Mutating an antibody Fv against a Stachybotrys stress-response A/B barrel protein

The target is a stress-response A/B barrel domain-containing protein from Stachybotrys.

Target sequence: MAVIHIVLFKFKAAVSQSHKSTFMSQLKALRMLPCVLDNLLFVGGPSITTPIEKSQGYEISLVSFHPDADALAAVTSTYLWPYKEDVVRFDFEVPEDDEEVLRGLARLWVKDTNA

Starting Fv, with each chain numbered sequentially: VH: QVQLTESGPGLVAPSQSLSITCTVSGFSLTIFNVHWVRQPPGKGLEWLVVISGVDVTHYNSALKSRLSISKDNSKSQVFLKMNSLQTDDTAMYYCARGNSLDYWGQGTTLTVSS VL: DIELTQSPATLSVTPGDSVSLSCRASQSIGKLLHWYQQKSHESPRLLIKYVSTLESGIPSRFSGSGSGTDFTLSINSVETEDFGMYFCQQARELELTFGGGTKLEIK

The two are predicted to dock like this:
């Protein structure tokens, strides 16, 4: 079963925008790890939620896809998050009947070119 | 459509340097990692190096002292350089995309001979 | 680091036969294993990713199974276009390695 990994990051007020940008680049470097299914790792931020208070202070997100729970464990045990201040993490197995949805999503992102 | 195309010098003398280019289309080099893999005539596949969308690299440890990878995102090109060529570097050189190497180029032949 | 041993080295069959190709890893790689086909004078082509997921456009007569250290590629009713080399590849470590290959040839 494919596994979806979701992490939301909150930062202390002293953390600079430069530090946050560096952190986002470091998260994106994880996309090439073999335990990431088909390069499916997304790093996002800032939040566009309206009203912004519903984001509860979380500014950066990571969403990644893994072939199974063992592959996810390899990421979390091998590549610790050096800026893991205040995080929310939620992982779940993709239901078997939703795998076609996952394949459709992967095809959409593959066609997106960097123009 | 996703495409990768290798180009290189074909024939090079021993002790010289190789410079080969992988030109890509249909995907972004800022997102997908690209690998170089070689295949000596009649033999199996040997992984050489990877470069990520954010320019993080990892090299085959046995060849690291002779290899260098770089890219130009605006030209959609990845460059492999190999120094101190010997005859056993004669091979087909491929570039391939992503964590599962789901797309490969046609390859470019390198022959190292005097 | 991680060695992949493919067996047999050569498999001679008649079209219509069903076959299994073996790949064994020197240490556990979970499900981080891919299979490639390479026909004469062609580039490798991804067949199966993550042990058992068929790549788009690959015929359903191909299937994969296994976990940990022992993996199998199966071809149900071999067709003439299936002859060629088959490679497994581990994706547990950033330094990727391939198996030595199995040649599928006509008997």
């Amino acid at each position: 079963m494919a596994v979806i990994h979701i992490v939301l990051f909150k930062f202390k007020a002293a953390v600079s925008q430069s530090h946050k940008s560096t952190f986002m680049s470091q998260l994106k470097a994880l996309r090439m790890l073999p335990c990431v299914l088909d390069n499916l790792l997304f790093v996002g931020g800032p939040s566009i939620t309206t009203p912004i208070e519903k984001s509860q202070g979380y500014e950066i997100s990571l969403v990644s896809f893994h072939p199974d729970a063992d592959a996810l464990a390899a990421v979390t045990s091998t590549y610790l998050w050096p800026y893991k201040e205040d995080v929310v993490r939620f992982d779940f197995e993709v239901p078997e009947d939703d795998e076609e949805v996952l394949r459709g999503l992967a095809r959409l992102w593959v066609k997106d070119t960097n123009a | 459509q996703v495409q990768l195309t290798e180009s290189g010098p074909g024939l090079v003398a021993p002790s010289q340097s190789l410079s080969i280019t992988c030109t890509v289309s249909g995907f972004s080099l800022t997102i997908f990692n690209v690998h170089w893999v070689r295949q000596p005539p009649g033999k199996g596949l040997e992984w050489l190096v990877v470069i990520s969308g954010v320019d993080v690299t990892h090299y085959n440890s046995a060849l690291k002292s002779r290899l260098s990878i770089s890219k130009d995102n605006s030209k959609s090109q990845v460059f492999l350089k190999m120094n101190s060529l010997q005859t056993d570097d004669t091979a087909m050189y491929y570039c391939a995309r992503g964590n599962s190497l789901d797309y490969w180029g046609q390859g470019t032949t390198l022959t190292v001979s005097s | 680091d991680i060695e992949l041993t493919q067996s047999p080295a050569t498999l001679s069959v008649t079209p219509g036969d069903s076959v299994s190709l073996s790949c064994r890893a020197s240490q556990s790689i979970g499900k981080l294993l891919h299979w490639y086909q390479q026909k004469s004078h062609e580039s490798p082509r991804l067949l199966i990713k993550y042990v058992s997921t068929l790549e788009s456009g690959i015929p359903s007569r191909f299937s994969g199974s296994g976990s940990g250290t022992d993996f199998t590629l199966s071809i149900n009713s071999v067709e003439t276009e299936d002859f060629g080399m088959y490679f497994c590849q581990q994706a547990r470590e950033l330094e990727l390695t391939f198996g030595g290959g199995t040649k599928l040839e006509i008997k």

All structures and binding outcomes described here come from computational prediction, and none has been measured.

The first round makes VL Y50H in CDR-L2, and predicted binding is essentially unchanged. The tyrosine lies against target L37 and P67 and hydrogen-bonds to the backbone of target D38. The shorter histidine keeps only P67, and neighbouring VL K49 stops packing against target D38. Those lost contacts apparently contribute little. The starting design remains the running best.

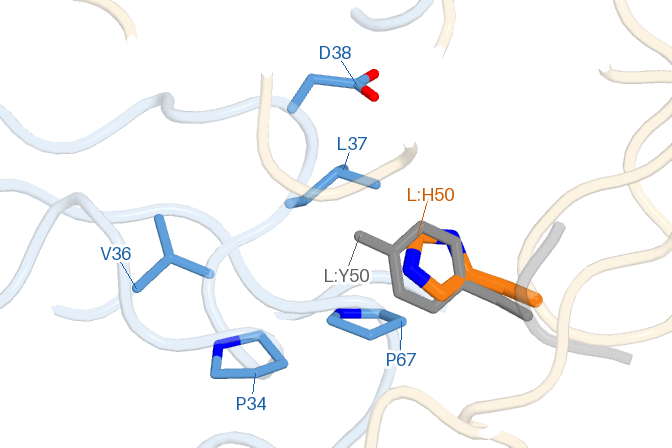
VL Y50H near target L37, D38 and P67, with the old side chain in gray, the new one in orange and target residues in blue. In every panel, a dashed line is a polar contact in that particular model; the description keeps to bonds found in a majority of the models.

With VH V54K in CDR-H2, predicted binding is reduced. The valine rests on K28 and A29 of a target helix. Lysine touches only K28, and VH V56 loses its contact with target M32. A long cation probably suits this spot less than a compact hydrophobe does, particularly beside a target lysine. The valine stays.

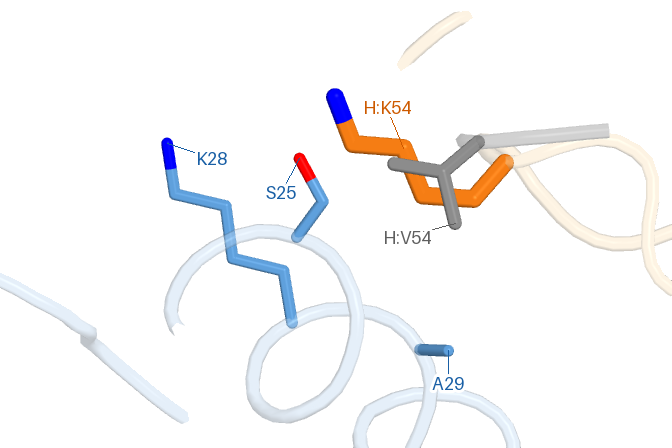
VH V54K beside target S25, K28 and A29.

Next comes VH R97L + VL L32I, which also reduces predicted binding. The CDR-H3 arginine only grazes target V110, and the leucine has no consistent target contact. In CDR-L1, isoleucine adds target P34 to the existing C35 contact, and elsewhere VH F27 gains target V110. However, VH D102 now sits close to target D38. Removing the arginine may leave that repulsion uncompensated, though the two mutations cannot be separated. Neither is kept.

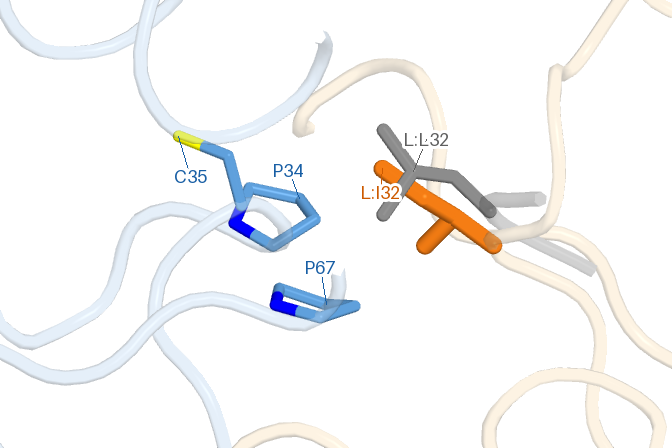
VL L32I with target P34, C35 and P67.

Round four tries VH N99A + VL Y50N, and predicted binding is sharply reduced. The model cannot place the Fv reliably, so there are no new contacts to read. In the running best, N99 of CDR-H3 hydrogen-bonds to the backbone of target R31, L33 and V36, where a helix runs out into a loop, and also engages target M32 and N39. An amide is well suited to exposed backbone, and alanine has no polar side chain to offer. Since VL Y50 has already tolerated histidine, N99A is the likelier cause, but asparagine at VL 50 is untested alone. The pair is dropped.

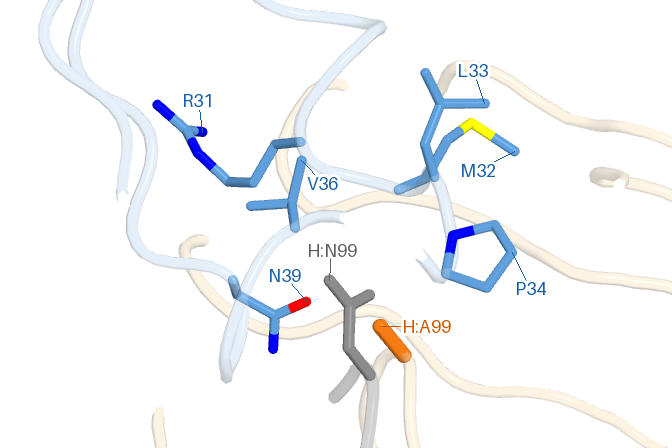
VH N99A among target R31, M32, L33, P34, V36 and N39.

VH I31V + V56G likewise brings a large reduction in predicted binding. I31 in CDR-H1 packs against target R31, and V56 in CDR-H2 against target M32. Both smaller replacements scarcely reach those partners, and VH V50 loses M32 too. Trimming both side chains plausibly loosens the hydrophobic cover over this helix, so the starting design stands.

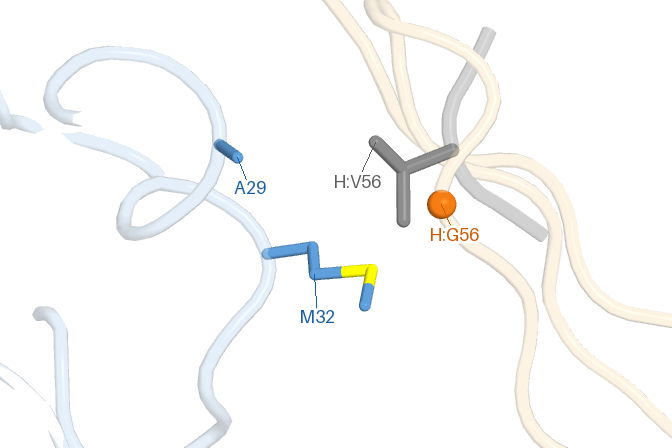
VH V56G next to target A29 and M32.

Predicted binding is reduced by VL L94D in CDR-L3. Leucine covers target M32, L33 and P34, whereas aspartate just brushes L33. This nonpolar stretch offers a carboxylate little in exchange for its lost water, which probably explains the result. The leucine is retained.

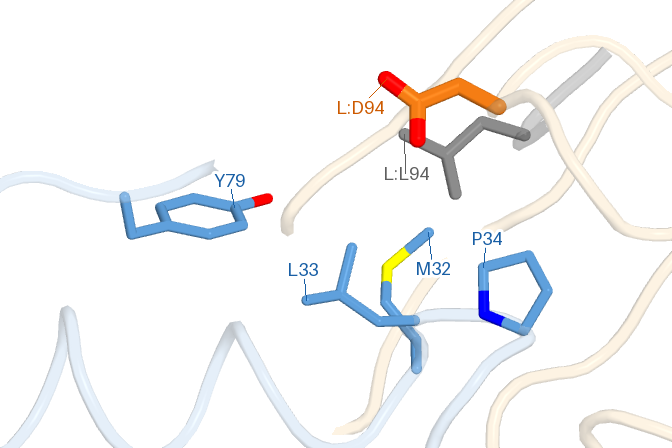
VL L94D with target M32, L33, P34 and Y79.

Round seven makes VH N33D in CDR-H1, and predicted binding is improved. Like the asparagine, aspartate packs against target M32 and hydrogen-bonds to target N39. The differences lie nearby. VH N99 gains packing with target L33 and P34 and a hydrogen bond to the N39 backbone, while giving up bonds to the R31 backbone and the N39 side chain. VL L94 also lets go of target L33. A stronger acceptor of the same size may hold N39 better and let CDR-H3 settle into the target loop. This becomes the running best.

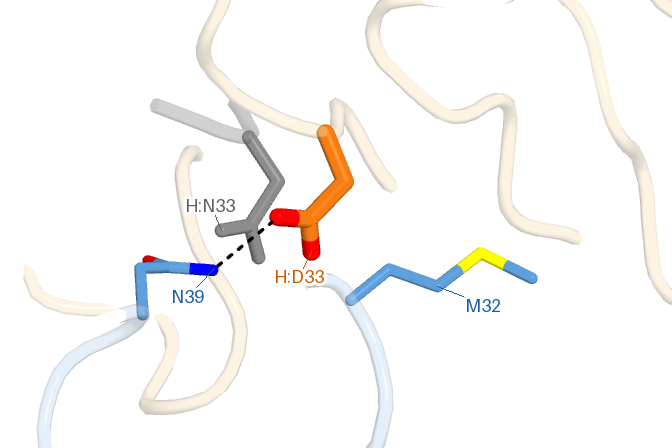
VH N33D beside target M32 and N39.

On that background, VH F32I + VL Y50H improves predicted binding again. Isoleucine keeps the phenylalanine's contact with target N39, and adjacent VH I31 gains a hydrogen bond from its backbone to target R31. The histidine again holds only target P67, giving up L37 and the bonds to the V36 and D38 backbone. Y50H was neutral earlier, which hints that the smaller residue at VH 32 helps CDR-H1 seat itself. The background has changed, though, so the credit belongs to the pair, and both are carried forward.

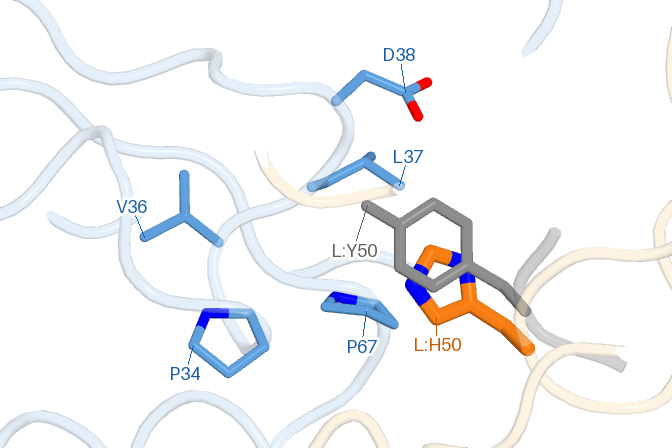
VL Y50H in the N33D background, with target V36, L37, D38 and P67.

VH G26Y + D33H, both in CDR-H1, reduces predicted binding. The glycine lies at the fringe of target N114, and tyrosine makes only glancing contact with T113 and N114. Histidine keeps target M32 but loses the hydrogen bond to N39. Although VH V56 picks up M32, VH N99 comes off target M32 and L33 and trades its bond to the N39 backbone for the earlier one to R31. This partly undoes the rearrangement seen with N33D, making position 33 the more likely source of the loss. Neither mutation is adopted.

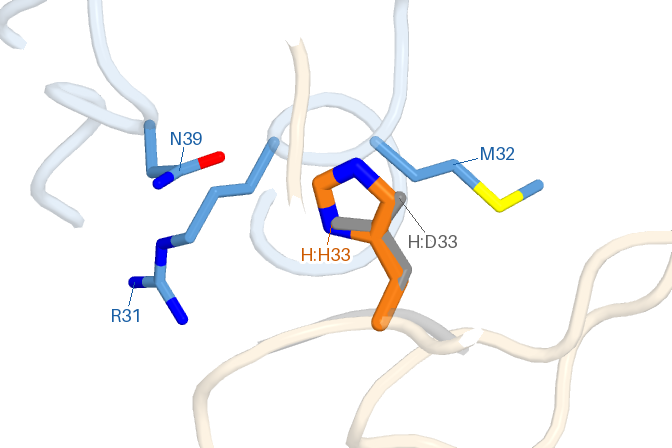
VH D33H with target R31, M32 and N39.

In round ten, VH V56N leaves predicted binding about the same. In this background the valine packs against target A29, and asparagine does likewise. The position seems to accept a polar side chain of similar size. The running best keeps its valine.

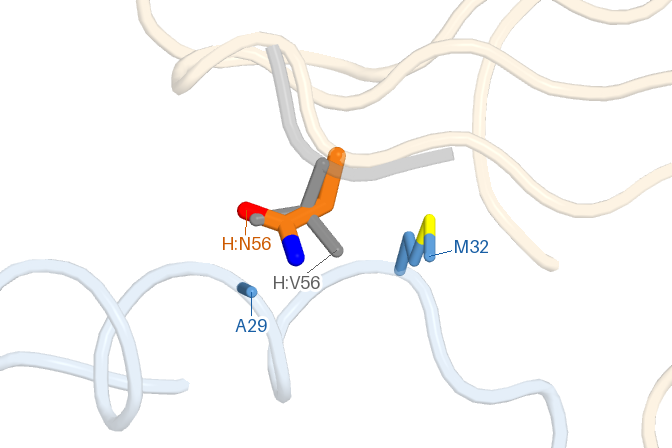
VH V56N near target A29 and M32.

With VH G26H + S52G, predicted binding is improved. Where glycine hardly met the target, H26 packs against T113 and forms a backbone-to-backbone hydrogen bond with K111, in the target's C-terminal tail. In CDR-H2, removing the serine side chain gives up most of its contact with target M32, but VH V56 now reaches that methionine. VH I31 packs against target R31, and framework residue VH V2 against target V110. The new hydrogen bond does not use the imidazole, so histidine may act by shaping the loop, while G52 may let the helix sit closer. Their shares are unknown, and both join the running best.

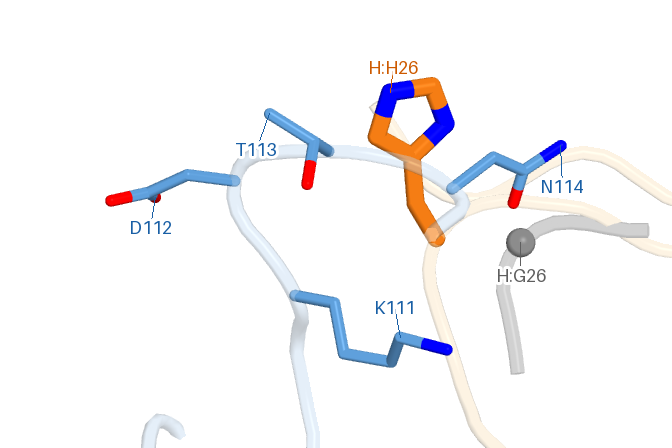
VH G26H alongside target K111, D112, T113 and N114.

Predicted binding is greatly reduced by VH D33E + VL L96A. Glutamate preserves both the target M32 contact and the hydrogen bond to N39, while alanine in CDR-L3 loses the leucine's packing against target P34. Further off, VH H26 loses its bond to target K111, and VL L32 leaves target P67. Uncovering the proline could be costly, and the longer acid might keep its bond only by displacing the Fv. Either could account for the drop, and both are set aside.

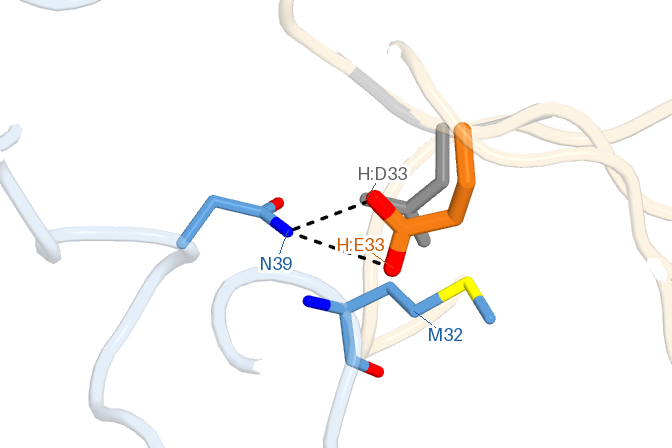
VH D33E with target M32 and N39.

Round thirteen, VH H26G + V54N, reduces predicted binding by a wide margin. The restored glycine only skims the target tail, without the K111 bond. Asparagine exchanges packing on target K28 and A29 for a hydrogen bond to the S25 backbone. VH V2 loses target V110 and VH I31 shifts from target R31 to T113. A new backbone bond between VH S28 and target T113, and renewed contact of VL L94 with target L33, do not make up the difference. As with V54K, a polar residue at 54 accompanies a loss, though here the reversion may share the blame. The running best is unchanged.

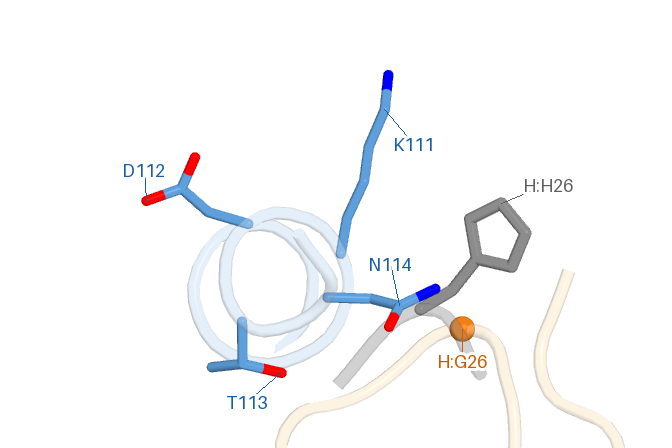
VH H26G with target K111, D112, T113 and N114.

For VH F27Q + V50L, predicted binding is severely reduced, and no dependable pose emerges. F27 in CDR-H1 hardly touches target W109 and K111, but an aromatic here commonly supports the loop from within. V50 in CDR-H2 packs directly against target M32, where leucine may not fit. Without a pose these remain conjectures, and neither mutation is kept.

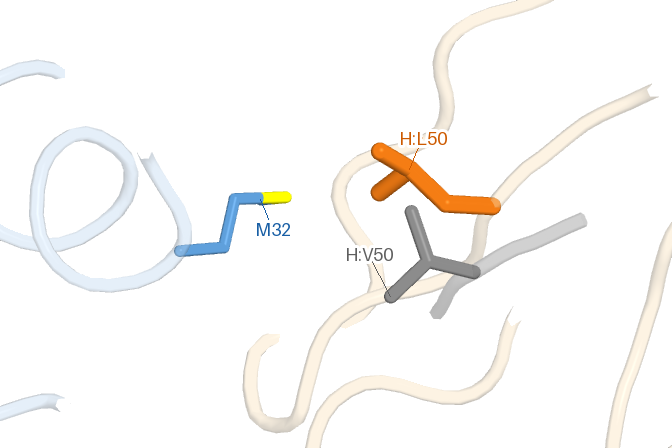
VH V50L next to target M32.

VH I31W + D33I also strongly reduces predicted binding. I31 packs against target R31 and W109 and bonds to R31 through its backbone, whereas tryptophan only grazes R31 and T113. Isoleucine at 33 touches target R31 and M32 but cannot hydrogen-bond to N39. VL L94 regains target L33, yet VH I32 loses target N39, V2 loses V110 and H26 loses its K111 bond. The added bulk and the missing polar anchor appear to unseat much of CDR-H1, and the pair is discarded.

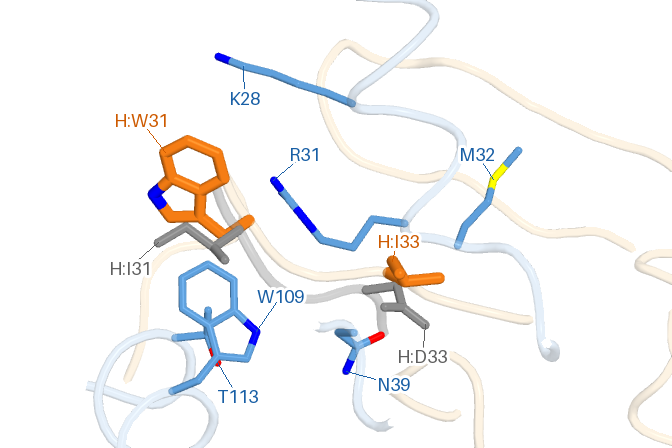
VH I31W + D33I among target R31, M32, N39, W109 and T113.

Round sixteen makes the reversions VH H26G + I32F, and predicted binding is reduced. Glycine gives up target K111 and T113 and barely reaches N114. Phenylalanine keeps target N39 but contacts T113 in place of W109. As in round thirteen, VH V2 loses target V110 and VH I31 moves from target R31 to T113. The repeated pattern suggests that H26 helps keep CDR-H1 aligned with the target tail, although it is never reverted alone. H26 and I32 stay.

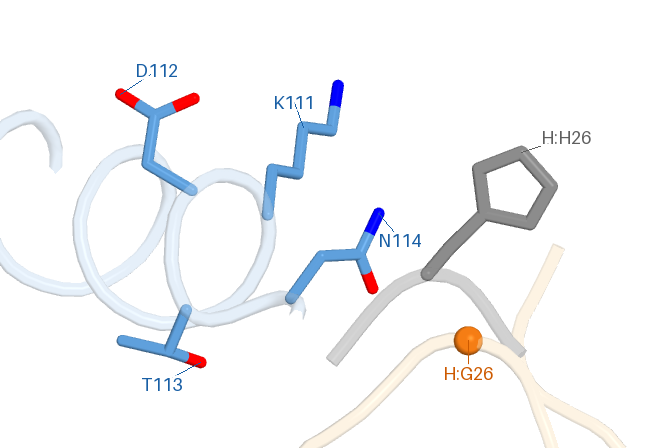
VH H26G, from the H26G + I32F pair, with target K111, D112, T113 and N114.

The best design overall is the one from round eleven, carrying VH G26H + F32I + N33D + S52G and VL Y50H. Its predicted binding is greatly improved over the start, and its interface is modelled with confidence.

Final Fv: VH: QVQLTESGPGLVAPSQSLSITCTVSHFSLTIIDVHWVRQPPGKGLEWLVVIGGVDVTHYNSALKSRLSISKDNSKSQVFLKMNSLQTDDTAMYYCARGNSLDYWGQGTTLTVSS VL: DIELTQSPATLSVTPGDSVSLSCRASQSIGKLLHWYQQKSHESPRLLIKHVSTLESGIPSRFSGSGSGTDFTLSINSVETEDFGMYFCQQARELELTFGGGTKLEIK

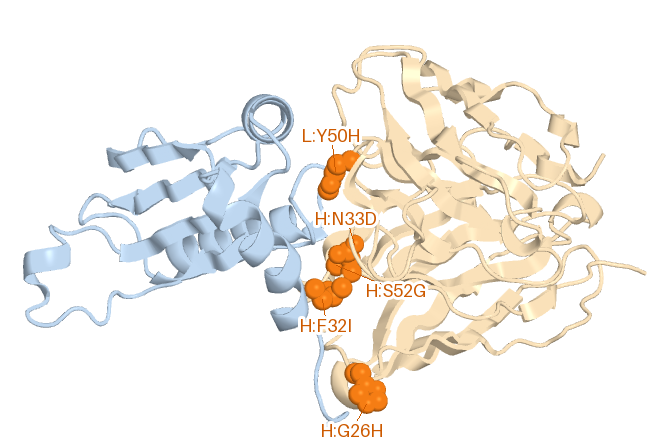
The whole final complex, with the target in pale blue, the Fv in pale orange and the side chains that differ from the start as orange spheres.

The predictions favor a binder that covers the nonpolar surface around target M32 and P34 while hydrogen-bonding to the loop that runs on to N39. The polar core is VH N99, whose amide meets the loop backbone, together with a short acceptor at VH 33, where aspartate does better than asparagine. Around it, the favored side chains are modest aliphatics: valine at VH 50 on target M32, valine at VH 54 on K28 and A29, isoleucines at VH 31 and 32 against R31, N39 and W109, and leucines at VL 94 and 96 on P34. VH H26, which arrives together with G52, extends the interface to target K111 and T113, and VL K49 forms a salt bridge with target D38. There is some latitude at VL 50, for tyrosine or histidine, and at VH 56, for valine or asparagine.

The clearest things to avoid are lysine at VH 54 and aspartate at VL 94, both of which put charge where a hydrophobe packs. On the less certain evidence of paired mutations, the predictions also disfavor removing the VH N99 amide, enlarging VH 33 or making it nonpolar, changing the size of VH I31 or V50, replacing VH F27 or R97, and cutting back the side chains that cover target M32 and P34 from VH 56 and VL 96.